The binder covers a largely helical surface, part polar and part hydrophobic, on a haemophore haem-binding domain-containing protein from Actinomycetes. It is a nanobody, and residues are numbered sequentially along each chain, not by an antibody scheme. Nothing here is measured in the lab: every structure and every effect is a computer prediction.

Target: MTRTTLVSALGGLVAATIAMAPGASAQPDPCSPDAIRGTVDSATSQAQGYLDTHPGADQAVTAAKGQPRPVAEANLRGYFTANPQEYYDLRGILAPIGDTQRQCNVTVLPPELASAYDTFMAG

Starting binder: DVQLQASGGGSVQAGGSLRLSCVASQNILDFPNMGWYRQVPGSQRERVALIGQVLIEYAGSVEGRFTISRDNAKNSIYLQMNNLKPEDSAVYYCRASDFGSYWGQGTQVTVSS

Predicted starting complex, target first:
Amino acid sequence: MTRTTLVSALGGLVAATIAMAPGASAQPDPCSPDAIRGTVDSATSQAQGYLDTHPGADQAVTAAKGQPRPVAEANLRGYFTANPQEYYDLRGILAPIGDTQRQCNVTVLPPELASAYDTFMAG
Amino acid sequence: DVQLQASGGGSVQAGGSLRLSCVASQNILDFPNMGWYRQVPGSQRERVALIGQVLIEYAGSVEGRFTISRDNAKNSIYLQMNNLKPEDSAVYYCRASDFGSYWGQGTQVTVSS
């Protein structure tokens, strides 16, 4: 079983969780820089785990990185049209990235990935 | 054109330690995460450790014994492997990911009883 450990970039001590009824733990700002980075790390970790057990999807996504954008989009569309369950699984895994971008009014993906993400999610 | 060079493997007796290094040809901050995998012949690669911008994950079999770290100035990630066991014997690969996969050449780790 894999245990996820949050690496504190703050250098200081993480606020202790207190068992108090109306705020049993202080809820961190979901739009703080660390919360946003945590969301992206979690989504990409899950996407990698999915690709580790779905080699066809892994190969298709990896190959797309070496292709001109129109070719990559056509090939990915072909693959995921033929494998709709894998499309919906990955769409669900990656959705928190877009959700956090909208909720926090930020852009978290590098420009080269942002366009691909938007196309993939539009489906 | 991502190139990853892994090194630091070798032979060690059980209970010993090794430190693996992986140097990337481009800025490692361009990757949402990087990690270490291992493979025994005839088996699938196993994810051993993953490092993102703020999250670190380990396989349960290595937690408490292995530590992944990153040095951005050296474009490198590391895997400190302590209290090694014979079942840790494998070829270890580093991986960089931006939703696709880029793999380094493997480095052999052999742990003898």
């Amino acid at each position: 079983m894999t245990r996820t450990t949050l690496v504190s970039a703050l250098g200081g001590l993480v606020a202790a969780t207190i068992a108090m009824a109306p705020g049993a733990s202080a809820q961190p700002d979901p739009c703080s820089p660390d919360a946003i980075r945590g969301t992206v790390d979690s989504a990409t970790s899950q996407a990698q785990g999915y690709l580790d057990t779905h080699p066809g999807a892994d190969q298709a996504v990896t190959a797309a990185k070496g292709q001109p954008r129109p070719v990559a989009e056509a090939n990915l569309r072909g693959y995921f049209t033929a494998n709709p369950q894998e499309y919906y699984d990955l769409r669900g895994i990656l959705a928190p990235i877009g959700d956090t971008q909208r909720q926090c009014n930020v852009t978290v993906l590098p420009p080269e990935l942002a366009s691909a993400y938007d196309t993939f999610m539009a489906g | 054109d991502v190139q990853l060079q892994a090194s630091g493997g070798g032979s060690v007796q059980a209970g010993g330690s090794l430190r693996l290094s992986c140097v990337a040809s481009q800025n490692i901050l361009d990757f949402p995460n990087m990690g270490w995998y291992r493979q025994v012949p005839g088996s699938q690669r196993e994810r051993v450790a993953l490092i993102g911008q703020v999250l670190i994950e380990y396989a349960g079999s290595v937690e408490g014994r292995f530590t992944i770290s990153r040095d951005n100035a050296k474009n490198s990630i590391y895997l400190q492997m302590n209290n090694l066991k014979p079942e840790d014997s494998a070829v270890y690969y580093c991986r960089a990911s931006d939703f696709g996969s880029y793999w380094g050449q493997g480095t052999q780790v052999t742990v003898s009883s």

Each variant is built on the best design so far, called the reference, and compared with it. At first this is the starting binder. Residues belong to the binder unless marked as the target's.

## Variant 1: positions 101 and 102

Next to the reference, the variant with alanine in place of Ser101 and glutamate in place of Tyr102 is predicted to bind worse. In CDR3, Ser101 hydrogen-bonds to target Asp58 and, through the backbone, Thr62, while Tyr102 rests against target Lys65. Losing the hydroxyl or the ring may cost binding, but the variant has no reliable pose to inspect.

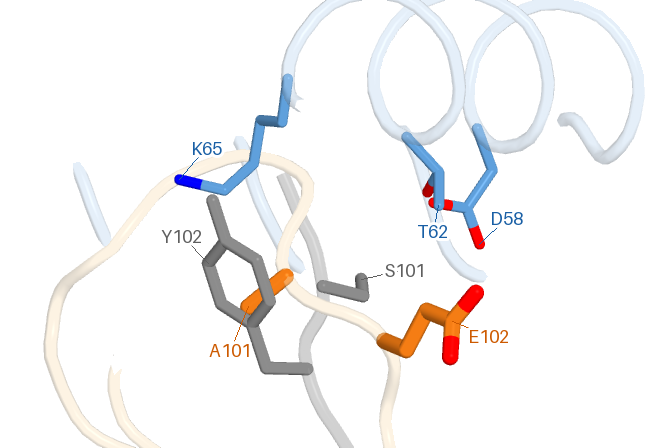
Ala101 and Glu102 near target Asp58, Thr62 and Lys65, with old side chains gray, new ones orange and target residues blue. In every panel, a dashed line is a polar contact in that particular model; the text follows the consensus of the predictions, so the two can differ.

## Variant 2: positions 57 and 101

Tyrosine in place of both Glu57 and Ser101 shifts predicted binding very unfavorably. Glu57, in CDR2, hydrogen-bonds to target Ser45. Bulky rings may not fit where these two polar residues make their bonds, though the model cannot place the variant with confidence.

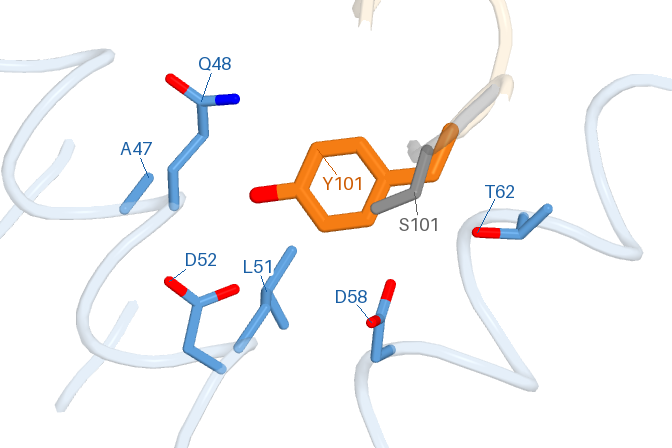
Tyr101, laid onto the reference pose, near target Asp58 and Thr62.

## Variant 3: positions 95, 99 and 100

Per the model, binding with tyrosine in place of Arg95, tryptophan in place of Phe99 and serine in place of Gly100 moves sharply downward. Arg95 forms a salt bridge with target Asp52, Phe99 packs against target Leu94, Leu109 and Leu113, and Gly100 grazes target Val61 and Thr62. Tyrosine cannot keep the salt bridge, but with three CDR3 changes and no dependable pose, the cause stays open.

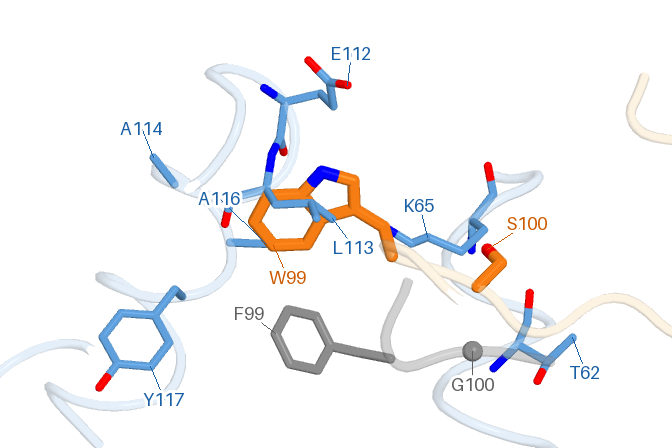
Trp99 and Ser100, laid onto the reference pose, near target Thr62, Lys65 and Leu113.

## Variant 4: positions 57 and 99

With aspartate in place of Glu57 and tyrosine in place of Phe99, computed affinity decreases greatly. The shorter acid may fall short of target Ser45, and the new hydroxyl may sit poorly among the target's leucines. The pose is too uncertain to check either idea.

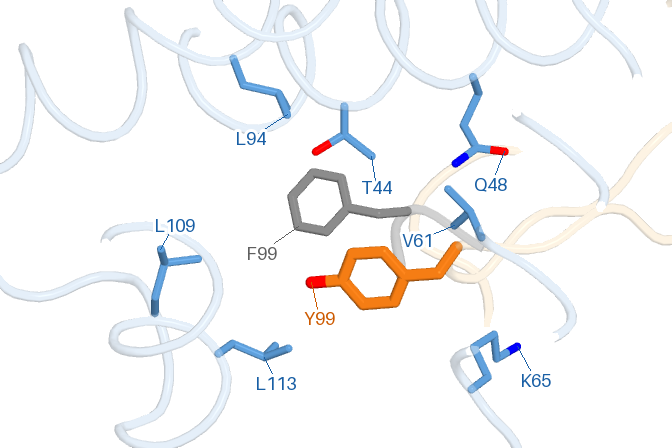
Tyr99 with target Leu94, Leu109 and Leu113.

## Variant 5: positions 52 and 58

Histidine in place of Gly52, with phenylalanine in place of Tyr58, seems in the model to hurt binding badly. In CDR2, Gly52 just brushes target Asp41, and Tyr58 makes no consistent contact. No convincing pose emerges, but a ring at position 52 could crowd the target helix.

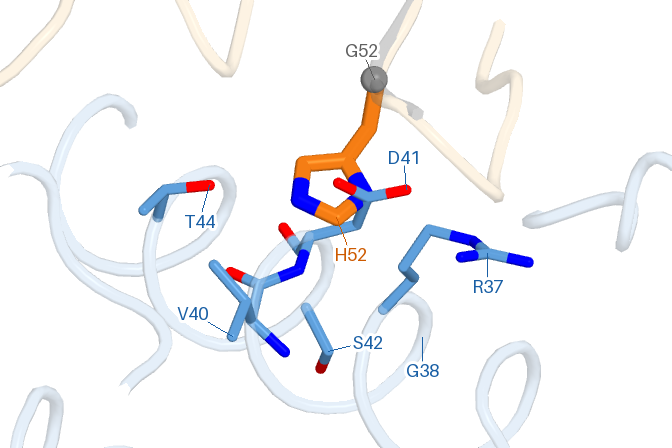
His52, laid onto the reference pose, near target Asp41.

## Variant 6: positions 54 and 95

Next to the reference, the variant with phenylalanine in place of Val54 and histidine in place of Arg95 is predicted to bind far worse. Val54 lies against target Arg37 and makes a backbone hydrogen bond to target Asp41. A ring could disturb that fit, and the shorter, mostly neutral histidine is a poor partner for target Asp52. The new contacts are unresolved.

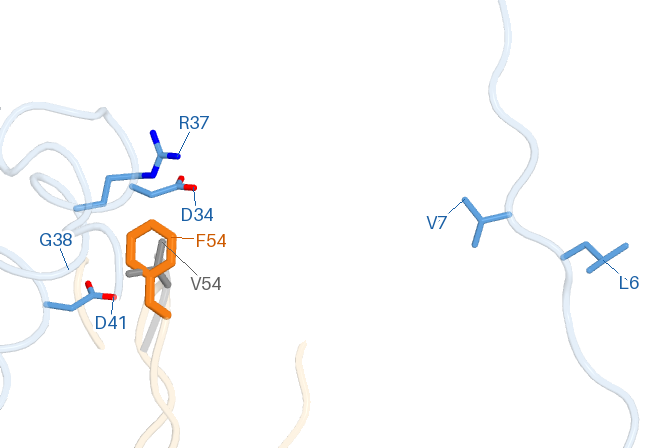
Phe54 with target Arg37 and Asp41.

## Variant 7: positions 32, 55 and 56

Tyrosine in place of both Pro32 and Leu55, with threonine in place of Ile56, shifts modelled binding unfavorably. Pro32, in CDR1, sits against target Thr44. Leu55 covers target Asp41 and Ser42, while Ile56 only skims target Arg3. The rings may be too broad, though the pose is unreliable.

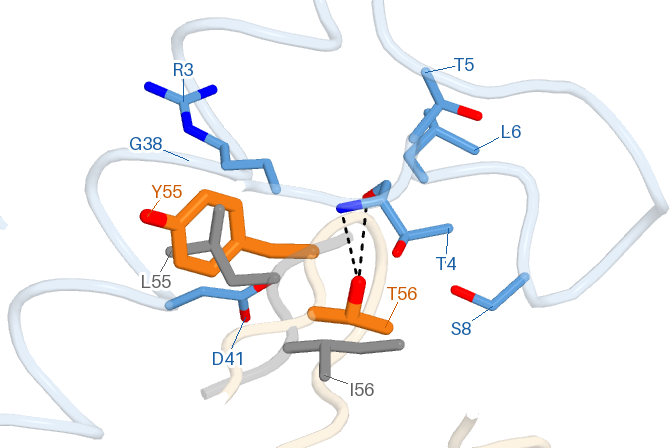
Tyr55 and Thr56 with target Arg3, Gly38 and Asp41.

## Variant 8: positions 95, 100 and 101

Per the model, binding with serine in place of Arg95, glutamine in place of Gly100 and arginine in place of Ser101 moves downward. Serine can match neither Arg95's packing against target Gln48 nor its salt bridge. Without a trustworthy pose, it is unclear whether Arg101 finds an acidic partner.

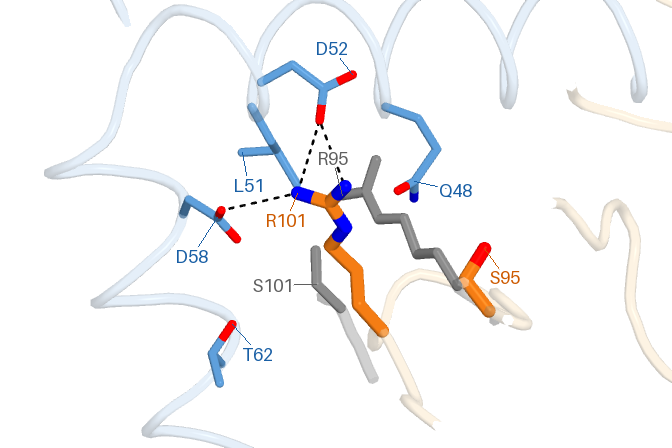
Ser95 and Arg101 with target Gln48, Asp52 and Asp58.

## Variant 9: positions 55 and 97

With tyrosine in place of Leu55 and aspartate in place of Ser97, predicted affinity decreases. Ser97, in CDR3, hydrogen-bonds to target Gln48, and a charge there may be costly to bury. Tyr55 now appears in two losses, but never alone, and again the pose is uncertain.

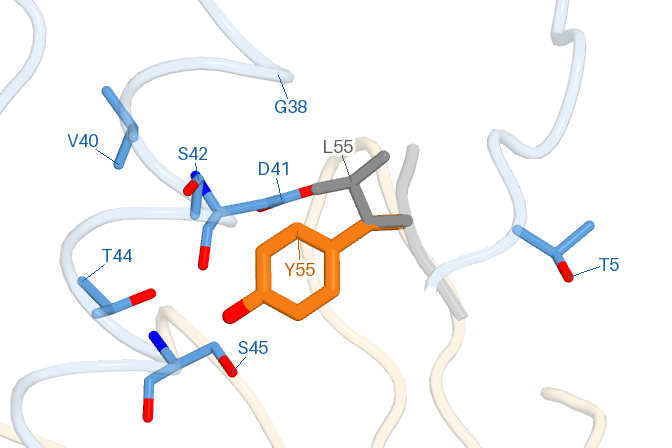
Tyr55, laid onto the reference pose, near target Asp41 and Ser42.

## Variant 10: positions 33 and 101

Aspartate in place of both Asn33 and Ser101 seems in the model to hurt binding severely. Asn33, in CDR1, hydrogen-bonds to target Thr44 and Gln48. Aspartate lacks its donor group, and Asp101 could repel target Asp58. Both are inferences, since no firm pose is found.

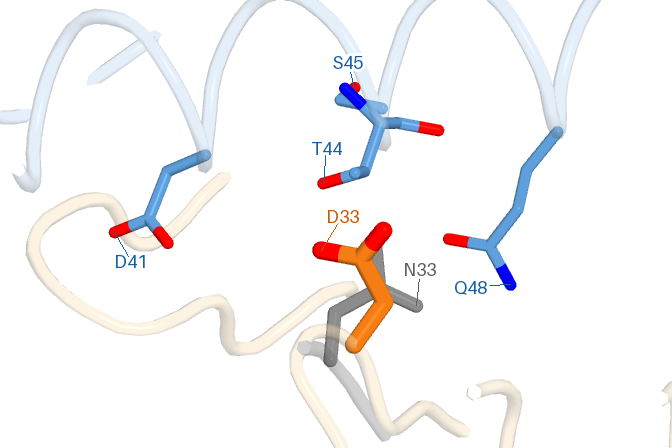
Asp33, laid onto the reference pose, near target Thr44 and Gln48.

## Variant 11: positions 58, 98 and 99

Next to the reference, the variant with arginine in place of Tyr58, serine in place of Asp98 and alanine in place of Phe99 is predicted to bind much worse. It gives up both Asp98's salt bridge to target Lys65 and the ring that covers the target's leucines. Either loss could matter, and the model settles on no clear pose.

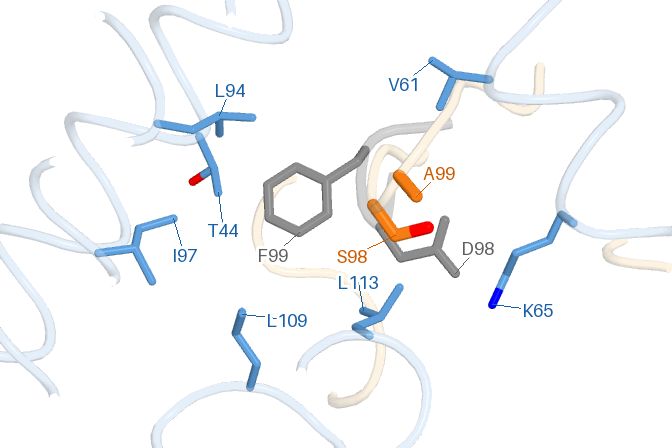
Ser98 and Ala99 with target Lys65, Leu109 and Leu113.

## Variant 12: positions 32 and 97

Lysine in place of Pro32, with threonine in place of Ser97, shifts predicted binding favorably. Thr97 keeps the hydrogen bond and packing with target Gln48, while Lys32 only brushes target Asp41 and Thr44. Gln53 gains packing against target Asp41. Meanwhile Asn33 loses its bond to target Thr44, Asp98 leaves target Leu113, and Phe99 leaves target Leu94.

A positive charge may suit the target's acidic residues, but the contacts do not clearly explain the gain. This variant becomes the reference.

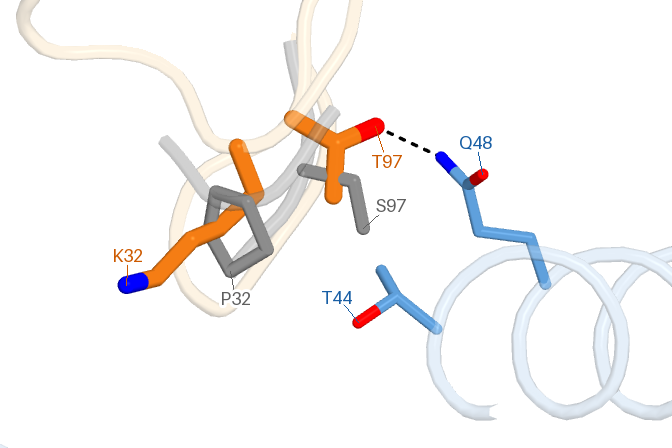
Lys32 and Thr97 with target Thr44 and Gln48.

## Variant 13: position 99

Per the model, binding with tryptophan in place of Phe99 moves upward. The reference's phenylalanine lies against target Lys65 and Leu113, whereas tryptophan reaches target Leu109, Pro110 and Leu113. Its larger ring probably covers this hydrophobic patch more fully.

This lone change earns the credit and is carried forward. Its failure in variant 3 likely reflects the accompanying changes or the different background.

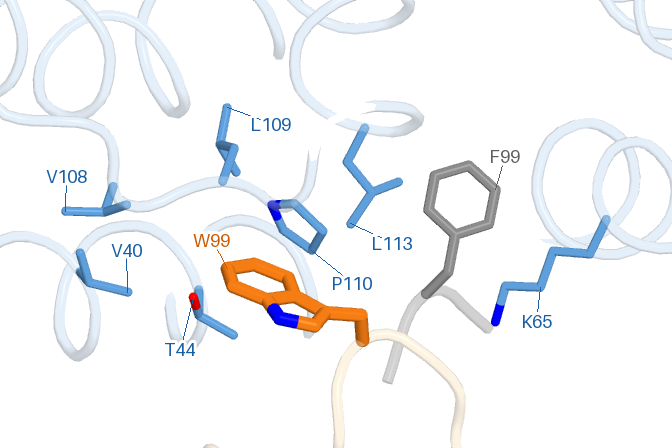
Trp99 with target Leu109, Pro110 and Leu113.

## Variant 14: positions 50, 55 and 97

With phenylalanine in place of Leu50, methionine in place of Leu55 and serine in place of Thr97, computed affinity increases greatly. In CDR2, Phe50 extends the packing at target Ser45 to target Gln48. Met55 keeps leucine's contacts with target Asp41 and Ser42, though not Gly38. The restored Ser97 merely grazes target Gln48, while Arg95 gains a hydrogen bond to that residue and loses its salt bridge. Trp99 adds packing against target Ile97.

Broader coverage of the helix may explain the gain, but no single change can be credited. All three enter the reference.

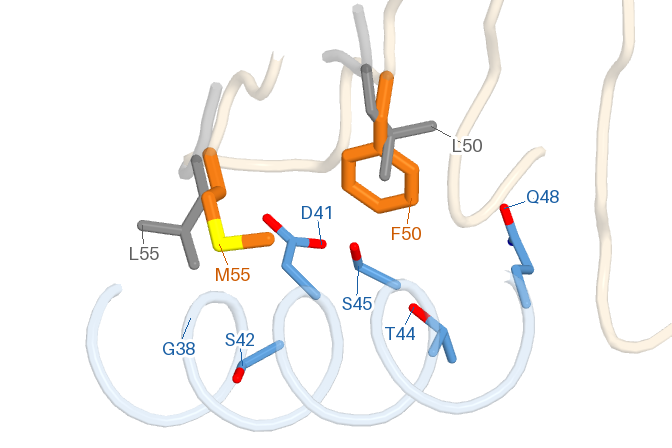
Phe50 and Met55 with target Asp41, Ser42, Ser45 and Gln48.

## Variant 15: positions 52 and 100

Isoleucine in place of Gly52, with threonine in place of Gly100, seems in the model to hurt binding heavily. The glycines lightly touch target Asp41 and Lys65, respectively. Branched side chains may crowd the interface or strain the loops, although no reliable pose confirms this.

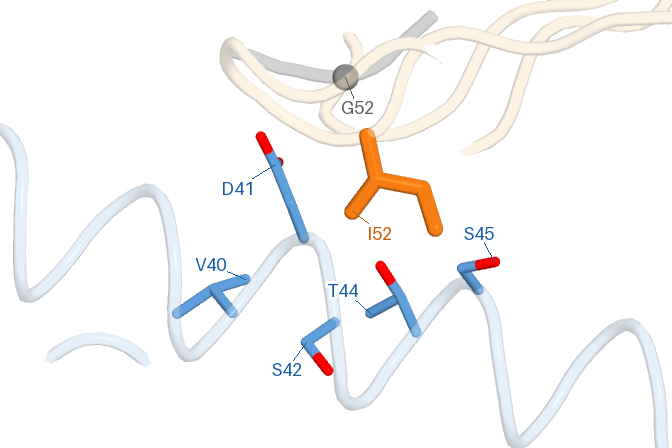
Ile52, laid onto the reference pose, near target Asp41.

## Variant 16: position 32

Next to the reference, the variant with arginine in place of Lys32 is predicted to bind about equally well. Lysine skims target Asp41, and arginine adds only a faint touch on target Val40. This peripheral position appears to accept either positive side chain. The reference keeps lysine.

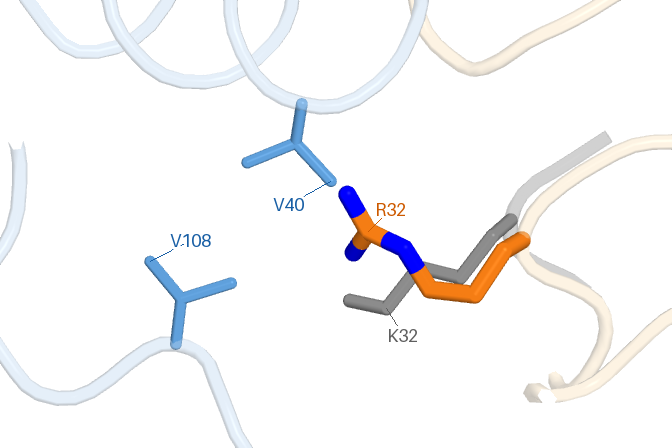
Arg32 with target Val40 and Val108.

## Variant 17: positions 53, 55 and 99

Tyrosine in place of Gln53, leucine in place of Met55 and phenylalanine in place of Trp99 shift modelled binding very unfavorably. Tyr53 adds a hydrogen bond to target Arg37, and Leu55 keeps the contacts with target Asp41 and Ser42. However, the binder shifts, and Phe99 leaves tryptophan's hydrophobic patch, only grazing target Leu51, Val61 and Lys65. Arg95 trades its bond to target Gln48 for the old salt bridge.

Lost packing at position 99 is a plausible cause, consistent with variant 13, though the other changes may contribute.

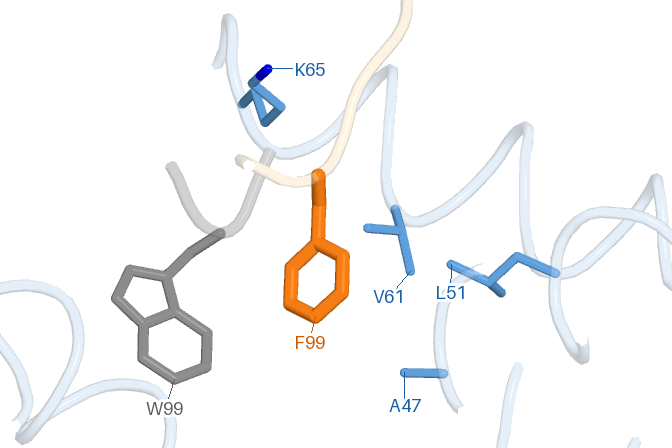
Phe99 near target Leu51, Val61 and Lys65, with the reference laid onto the new pose.

## What the target wants

The best design is variant 14, which has a confidently modelled interface and is predicted to bind far better than the start. It carries Lys32, Phe50, Met55 and Trp99, with Ser97 back as it began.

Final binder: DVQLQASGGGSVQAGGSLRLSCVASQNILDFKNMGWYRQVPGSQRERVAFIGQVMIEYAGSVEGRFTISRDNAKNSIYLQMNNLKPEDSAVYYCRASDWGSYWGQGTQVTVSS

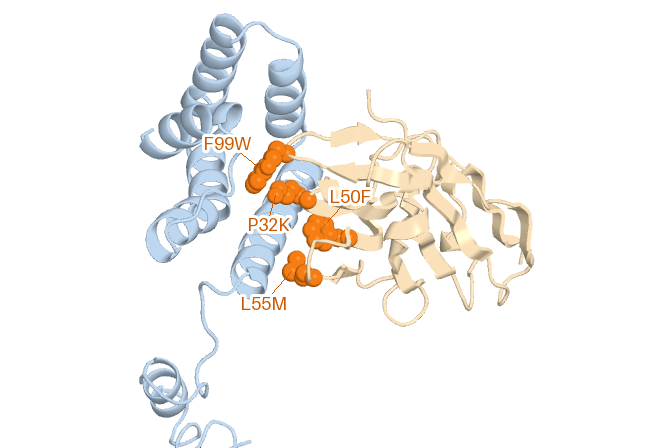
The final complex, with the target pale blue, the binder pale orange and side chains that differ from the start as orange spheres.

The predictions favor a large aromatic side chain at position 99, where tryptophan spans target Thr44, Ile97, Leu109, Pro110 and Leu113. This is the only gain traced to a single change. Along the helix, they favor phenylalanine at position 50, over target Ser45 and Gln48, together with flexible methionine at 55, over target Asp41 and Ser42.

Polar contacts surround this packing. Asn33, Arg47 and Arg95 hydrogen-bond to target Gln48, Arg47 and Glu57 to target Ser45, and Tyr37 to target Asp52. Gln53 and Val54 lie against target Arg37 and, like Met55, make backbone bonds to target Asp41. The framework residues Tyr37 and Arg47 are never varied. Position 32 takes lysine or arginine.

The predictions disfavor variants that replace Gly52, Gly100, Glu57, Arg95 or Ser101, put aspartate at 33 or 97, or put tyrosine at 55. These changes all come in combinations, so each warning is tentative. Salt bridges alone are a poor guide: the best design lacks the one to target Asp52, and the predictions favor it for what appears to be broad packing with a well-placed hydrogen-bond network.